# Side-chain swaps in a minibinder against a mycobacterial STAS domain protein

The target is a STAS domain-containing protein from Mycobacteriaceae.

Target sequence: MPAEVRACSRHLATVVSVRGEVTAADVDAVVEQVRRFVLPDTAFVLDLSRLTDVAPEGAALLTVIDDDCAAAGVEWALVSGPAAEALLDEPIRDRLLPLVKSVADALHDFADAMTTRRSLLLPMLKRSA

Starting binder sequence: SREFVLRSWYRRLRYLARKFKEEHGREPTREELIEFAFENASRDDALLITMADYYFEYEKARR

Computed backbone of the complex, before any changes:
């Protein structure tokens, strides 16, 4: 079953799901389809829980998205799955990718992070005054 | 969570440090990384000073 990319706009995030099989031949096309959804001012969720198979070259999906989000200042989260687990070897794990258990958990973390950032900064701002 | 935010900041600074190395051929100092981050970051940049401090403290704690 060929790879299928689906995107859904939520209130604070774009959720992009990749389903089916990602082959070495499709990886570049899949990466380009997914990366266009990394948007400024919106959090991003990459949901790979529905992948059924992925070639090792599919690691590019993780590294390109990680780099794009960092360059754009976009918060993101990764929902893994049985097939995608094979991509999480030592070089990929060293990136400390933002793994979460589900899309729901990702959305909760994004909402919570706005408050958490304020509470981490508030004591520093008070000292500066 | 606090760890989620700190890991997000660490990844961003690790990316910026890599970009610095690509442009300048060496690793940045702490001060160079902060300055580089300000040049490449958004208007909400008070966080970047905090993130750089956490980046170096977090690296020490991982060892």
């Amino acid at each position: 079953m060929p790879a299928e990319v689906r995107a859904c706009s939520r209130h604070l995030a774009t959720v992009v799901s990749v389903r089916g099989e990602v082959t070495a031949a499709d990886v570049d096309a899949v990466v380009e389809q997914v990366r266009r959804f990394v948007l400024p001012d919106t959090a991003f969720v990459l949901d790979l829980s529905r992948l059924t198979d992925v070639a090792p070259e599919g690691a590019a999906l993780l590294t390109v998205i990680d780099d794009d989000c960092a360059a754009a200042g976009v918060e993101w989260a990764l929902v893994s799955g049985p097939a995608a687990e094979a991509l999480l070897d030592e070089p990929i794990r060293d990136r400390l990718l933002p793994l979460v258990k589900s899309v729901a958990d990702a959305l909760h973390d994004f909402a919570d992070a706005m408050t958490t950032r304020r509470s981490l900064l508030l004591p520093m701002l008070k000292r500066s005054a | 969570s606090r760890e989620f935010v700190l890991r997000s900041w660490y990844r961003r600074l690790r990316y910026l440090a890599r970009k610095f190395k690509e442009e300048h051929g060496r690793e940045p100092t702490r001060e160079e990384l902060i300055e580089f981050a300000f040049e490449n970051a958004s208007r909400d940049d008070a966080l970047l000073i905090t993130m750089a401090d956490y980046y170096f403290e977090y690296e020490k704690a991982r060892r």

All structures and outcomes here are computed predictions, and none has been tested by experiment.

## Binder helix 1 and the target surface facing it

Trial 1 makes the swap S8F in the starting binder, which serves as the reference until a variant improves on it. Modelled with the target, the variant is seemingly a weaker binder and is set aside. S8, in helix 1, hydrogen-bonds to target E75, whereas the variant cannot be placed reliably on the target. Phenylalanine has no hydroxyl for that bond and may be too bulky here.

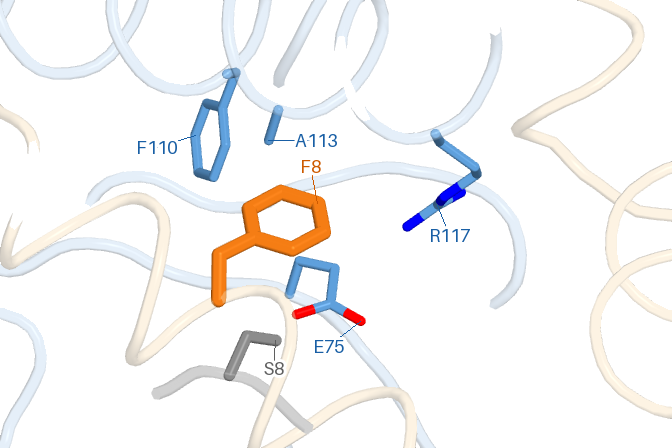
Close-up of S8F near target E75, F110, A113 and R117, with the old side chain gray, the new one orange and target residues blue. The close-ups each come from a single predicted structure, whose polar contacts are dashed; some don't hold up in repeat predictions, and the text doesn't count them.

Trial 2 combines R18D and Y54W. Predicted binding comes out weaker than for the reference, which stands. Binder R18 forms a salt bridge with target D67, despite the like charge of target R95 nearby, while Y54 in helix 3 has no consistent target contact. The variant's position is uncertain. An aspartate facing D67 could be repelled, although Y54W may also contribute.

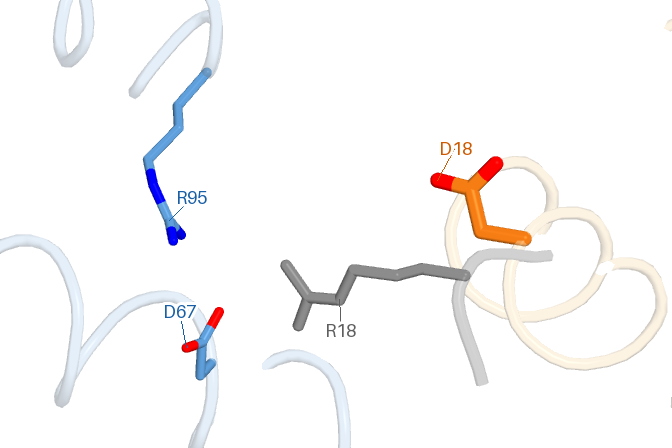
Close-up of R18D with target D67 and R95.

Trial 3 pairs W9D with I49M. Predicted binding moves downward, and neither swap is kept. Binder W9 lies against target R117 and L120; I49 in helix 3 makes no regular contact. No dependable binding mode emerges. Aspartate might pair with an arginine, but it probably cannot replace the surface that an aromatic ring covers.

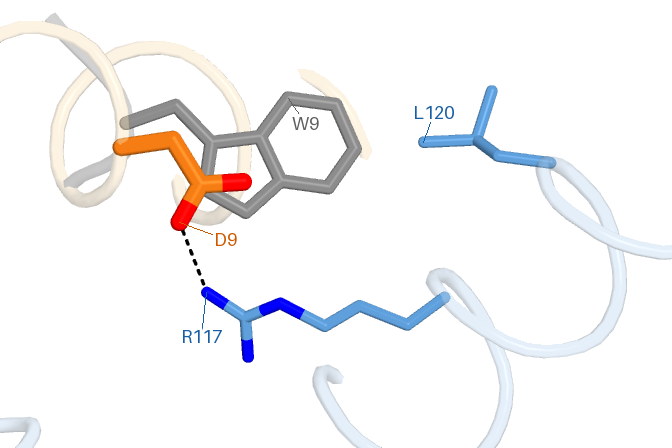
Close-up of W9D with target R117 and L120.

Trial 4 introduces R14Q and R18Q. The modelled interaction is weakened, so both arginines stay. Binder R14 hydrogen-bonds to the backbone of target D94, and R18 bridges to target D67; the variant has no well-defined placement. Glutamine is shorter and neutral, which suggests that reach or positive charge matters at one or both positions.

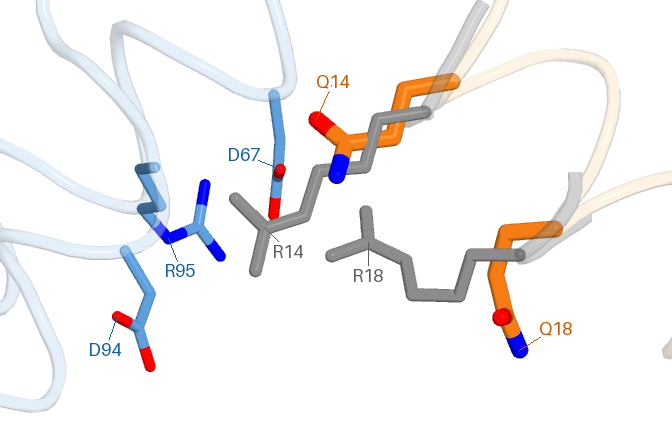
Close-up of R14Q and R18Q with target D67, D94 and R95.

Trial 5 tests S1D and R14E. Carrying these, the binder is predicted to bind worse than the reference, and both are dropped. Binder S1 only grazes target D109 and T116, while R14 donates its bond to the target D94 backbone. The variant does not dock convincingly. Both swaps put negative charge near target aspartates, and a charged glutamate cannot donate that bond.

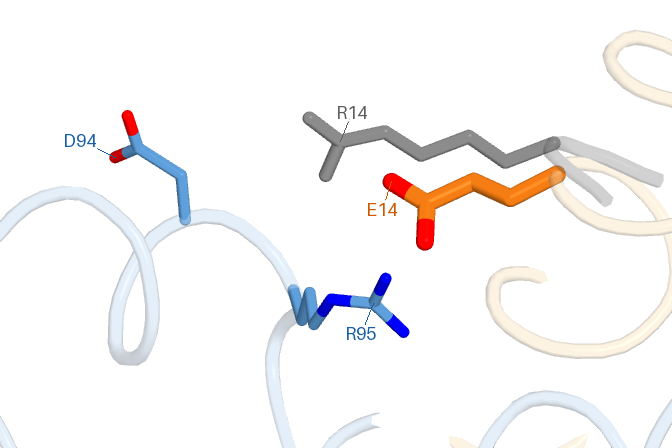
Close-up of R14E with target D94 and R95, the variant laid onto the earlier design's pose.

Trial 6 makes the single swap F4H. The modelled variant is seemingly a weaker binder, and the reference is unchanged. Binder F4 rests against target D109 and F110, but with histidine the complex is poorly defined. The smaller, mostly neutral ring may offer neither phenylalanine's nonpolar contact nor a firm charge pairing with D109.

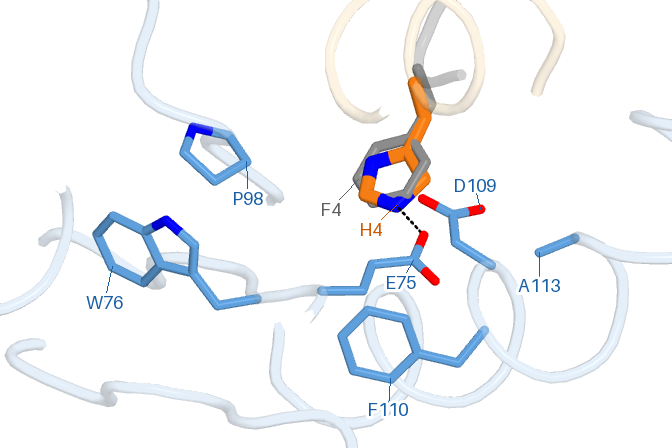
Close-up of F4H with target E75, W76, P98, D109, F110 and A113.

## The target helix around R117 and L120

Trial 7 combines W9Y and D44E. Predicted binding comes out far stronger, and this variant becomes the reference. Where binder W9 lay against target R117 and L120, Y9 hydrogen-bonds to R117. In helix 3, D44 had no persistent contact, but the longer E44 forms a salt bridge with target R117 and touches L121. The binder repositions: its L48 meets target R117, its L47 moves from target L121 to M124, and its T50 leaves M124. Giving R117 polar partners from both helices plausibly explains the gain, though neither swap is tested alone.

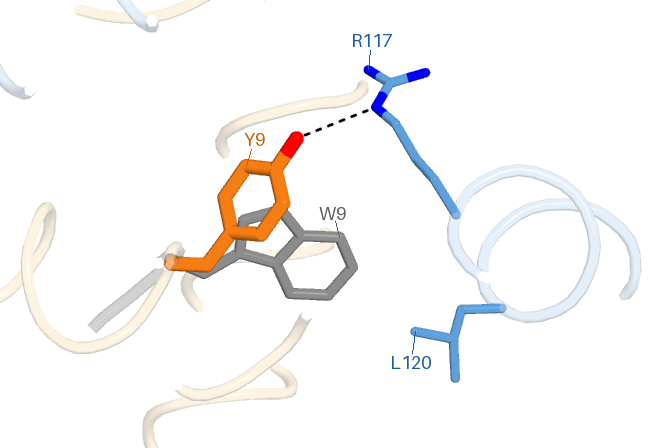
Close-up of W9Y with target R117 and L120.

Trial 8 pairs R2Q with R14F. Predicted binding moves sharply downward, and the pair is discarded. Binder Q2 touches target L120 just as R2 does. F14 leans against target R95 but cannot make the arginine's bond to the D94 backbone. Binder R12 also loses its bond to the target A70 backbone, and binder E44 leaves target L121. The lost hydrogen bonds may outweigh the new nonpolar contacts.

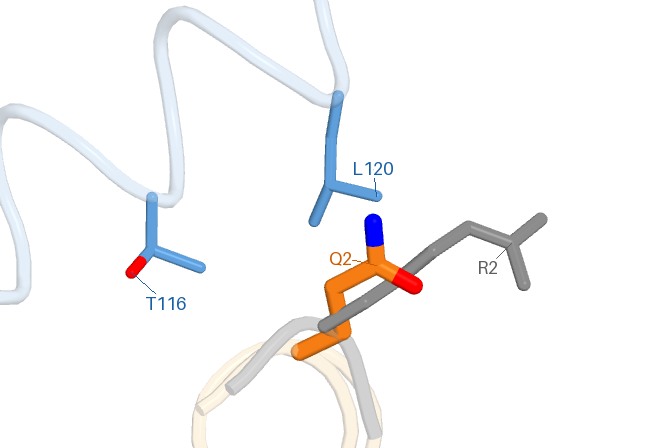
Close-up of R2Q with target T116 and L120.

## The target's L96 loop and D109

Trial 9 introduces R11Q and L47Y. The modelled interaction is greatly weakened, so the reference stands. Binder R11 forms a salt bridge with target D66, hydrogen-bonds to the L96 backbone and lies along L96 and P98. Q11 retains only the hydrogen bond. In helix 3, Y47 keeps the leucine's contact with target M124 and adds L121. The loss of arginine's charge and length is the likelier cause, but it is not isolated.

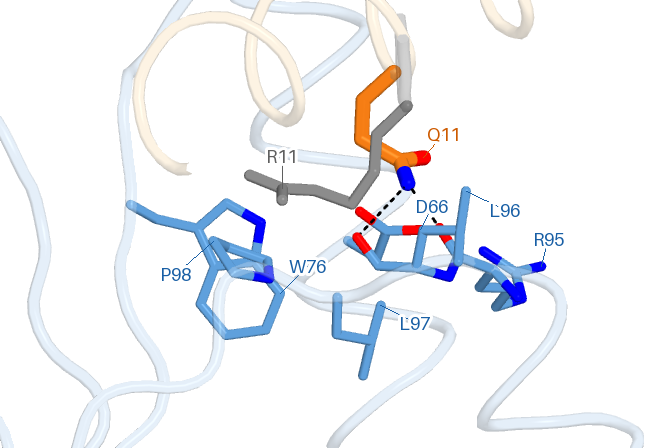
Close-up of R11Q with target D66, W76, R95, L96, L97 and P98.

Trial 10 makes the swap F4R. Carrying it, the binder is predicted to bind better and becomes the reference. Binder F4 lay against target D109, F110 and A113. R4 gives up F110 and A113 but adds a salt bridge with D109 and a hydrogen bond to its backbone. A long, fully charged side chain appears to suit this acidic spot in a way that histidine does not.

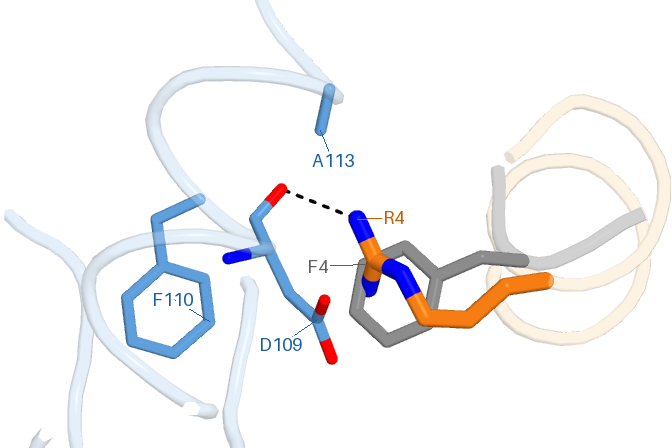
Close-up of F4R with target D109, F110 and A113.

## The binder's framework and contacts along helices 1 and 3

Trial 11 tests F38A in helix 2. The modelled variant is seemingly a much weaker binder and is not adopted. Neither side chain contacts the target consistently, yet the binder changes position. Its R4 loses the bond to the target D109 backbone, its L6 leaves target L120, and its R11 no longer lies against target L96. Removing the ring may alter how the binder's helices sit together.

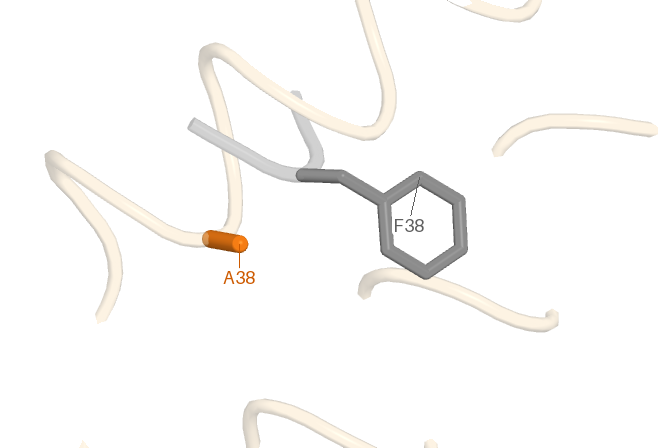
Close-up of F38A, with no target residue near enough to be drawn.

Trial 12 combines Y10F and R12A. Predicted binding comes out far weaker than for the reference, and both are dropped. Binder Y10 touches target L96, while R12 rests against target A70 and bonds to its backbone. Neither replacement holds a contact. The binder moves, and its Y9 loses the bond to target R117. The missing hydroxyl, the missing arginine or both may loosen helix 1.

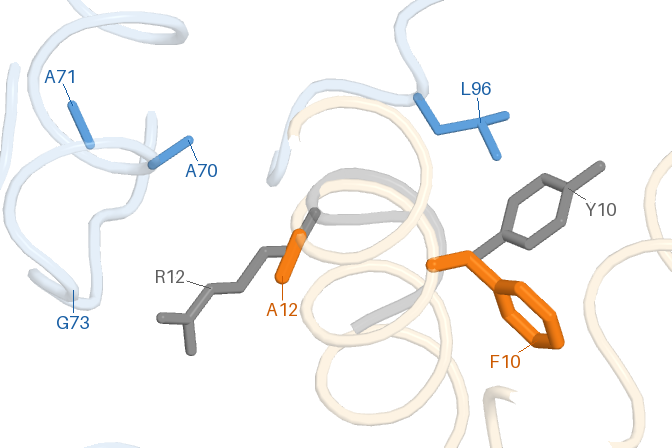
Close-up of R12A and Y10F with target A70, A71, G73 and L96.

Trial 13 makes the swap L47A. Predicted binding stays about level, and the reference keeps its leucine. Binder A47 still touches target M124, and binder R14 gains a salt bridge with target D94. Leucine's extra bulk seems dispensable at this helix 3 position.

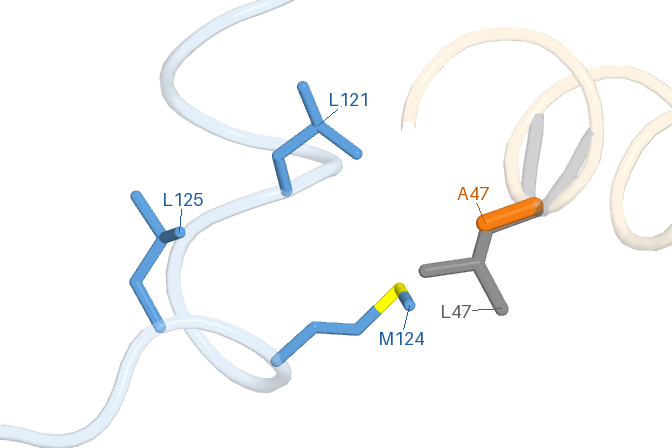
Close-up of L47A with target L121, M124 and L125.

Trial 14 pairs L6Y with R14Q. The modelled interaction is much weakened, and neither swap is retained. Binder Y6 keeps the contact with target L120, and Q14 keeps the bond to the target D94 backbone. The binder nonetheless settles differently, losing the bonds from its R4 and R12 to the target backbone at D109 and A70 while gaining others. The contacts do not clearly explain so large a drop.

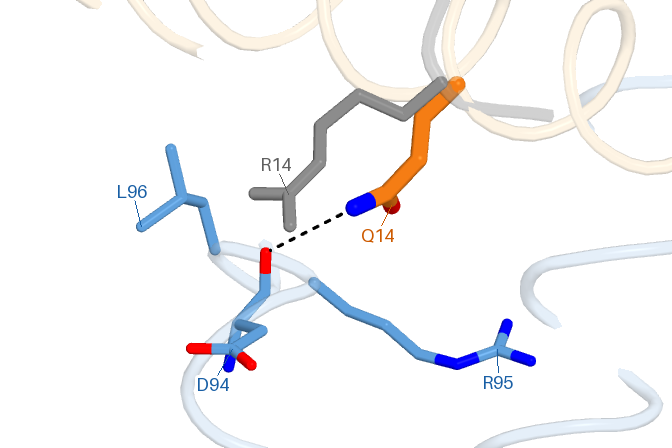
Close-up of R14Q with target D94, R95 and L96.

Trial 15 introduces L13A in helix 1 together with F38A. Carrying both, the binder is predicted to bind better and becomes the reference. Neither position engages the target regularly, before or after. Binder R4 now hydrogen-bonds to the backbone of target P98 and L99 instead of D109, while keeping its salt bridge. Binder R12 loses its bond to target A70. Since F38A alone lowers predicted binding from the same reference, L13A reverses its effect, perhaps by letting the helices repack. L13A is not tested alone.

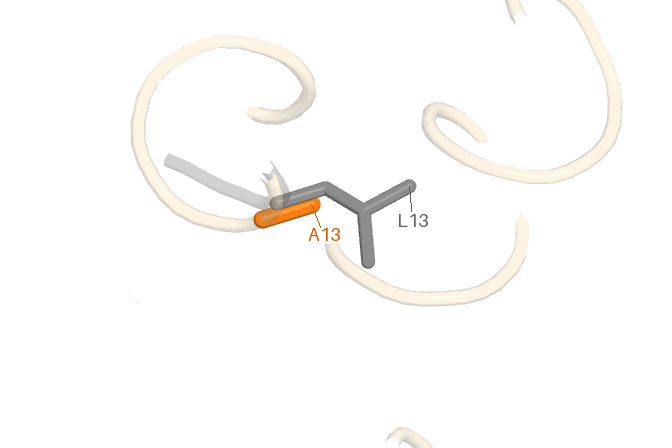
Close-up of L13A, with no target residue near enough to be drawn.

## The target patch at D67, A70 and A71

Trial 16 tests R4L and Y15W. Predicted binding moves downward, and the reference stands. Binder W15 covers target D67, A70 and A71, as Y15 does. L4 only brushes target D109, without the arginine's salt bridge or its bonds to the P98 and L99 backbone. Those losses point to R4L, although the tryptophan could contribute.

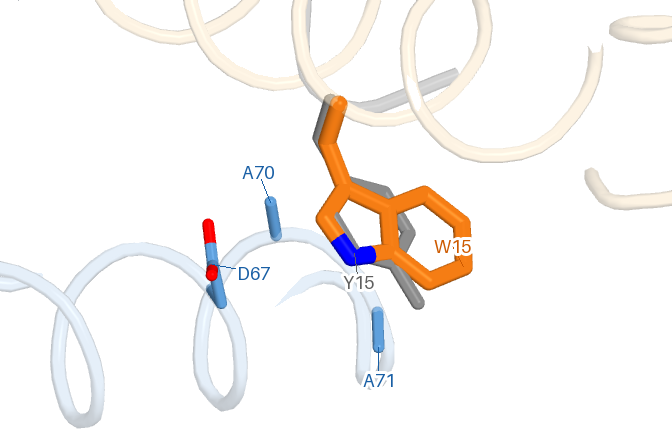
Close-up of Y15W with target D67, A70 and A71.

Trial 17 combines R12Q and Y15H. The modelled interaction is weakened, and the swaps are not kept. Binder Q12 touches target A70 as R12 does, while H15 stays against target A70 and A71 but no longer reaches D67. Binder S1 also loses a backbone bond to target D112. The smaller ring may cover this patch less well, or the charge of R12 may be missed.

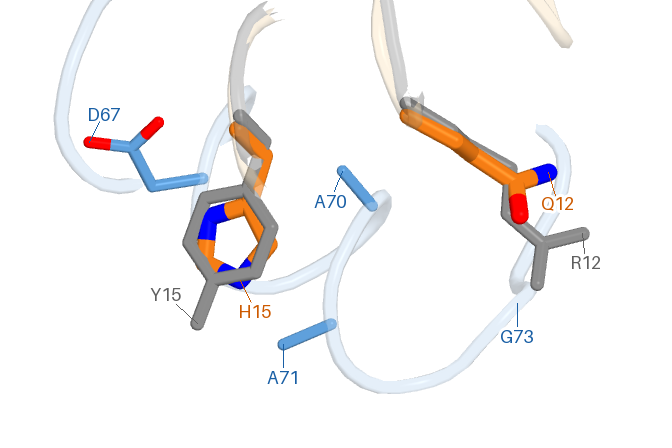
Close-up of Y15H and R12Q with target D67, A70, A71 and G73.

## The resulting complex

The best design overall is the trial 15 variant, which carries F4R, W9Y, L13A, F38A and D44E. It is predicted to bind far better than the starting binder, with a confidently modelled interface.

Final binder sequence: SRERVLRSYYRRARYLARKFKEEHGREPTREELIEFAAENASREDALLITMADYYFEYEKARR

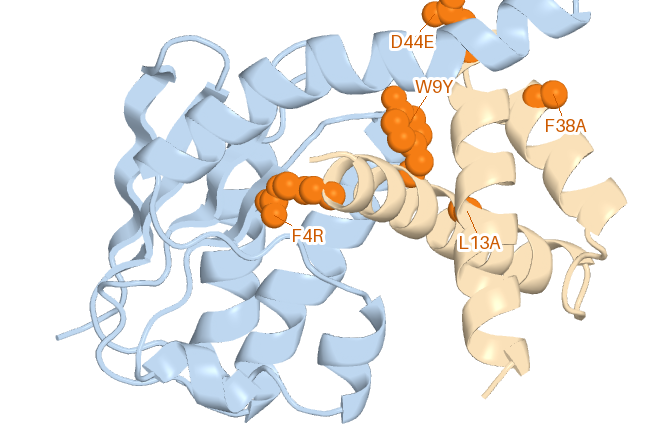
The whole final complex, with the target pale blue, the binder pale orange and side chains that differ from the start as orange spheres.

## What the target wants from a binder

The predictions favor a helix 1 that presents long, positive side chains to the target's aspartates and backbone. Binder R4 serves target D109 and the P98–L99 loop, R11 serves D66 and L96, and R18 serves D67. Only position 4 is supported by a swap made alone. Every variant lacking R11, R12, R14 or R18 has lower predicted binding, but each carries a second swap.

Target R117 appears to want polar partners, supplied by binder Y9, E44 and D45. The neighboring target L120, L121 and M124 take nonpolar contacts, notably from binder V5, L6, L48 and M51, while position 47 tolerates alanine. The models also favor keeping a small hydrogen-bonding residue at binder position 8 for target E75, and tyrosines at 10 and 15 for target L96 and the A70–A71 patch.

The predictions argue against phenylalanine at binder position 8, histidine or probably leucine at 4, and acidic residues facing the target's aspartates. Positions away from the target also need care, since alanine at 38 is favored only together with alanine at 13.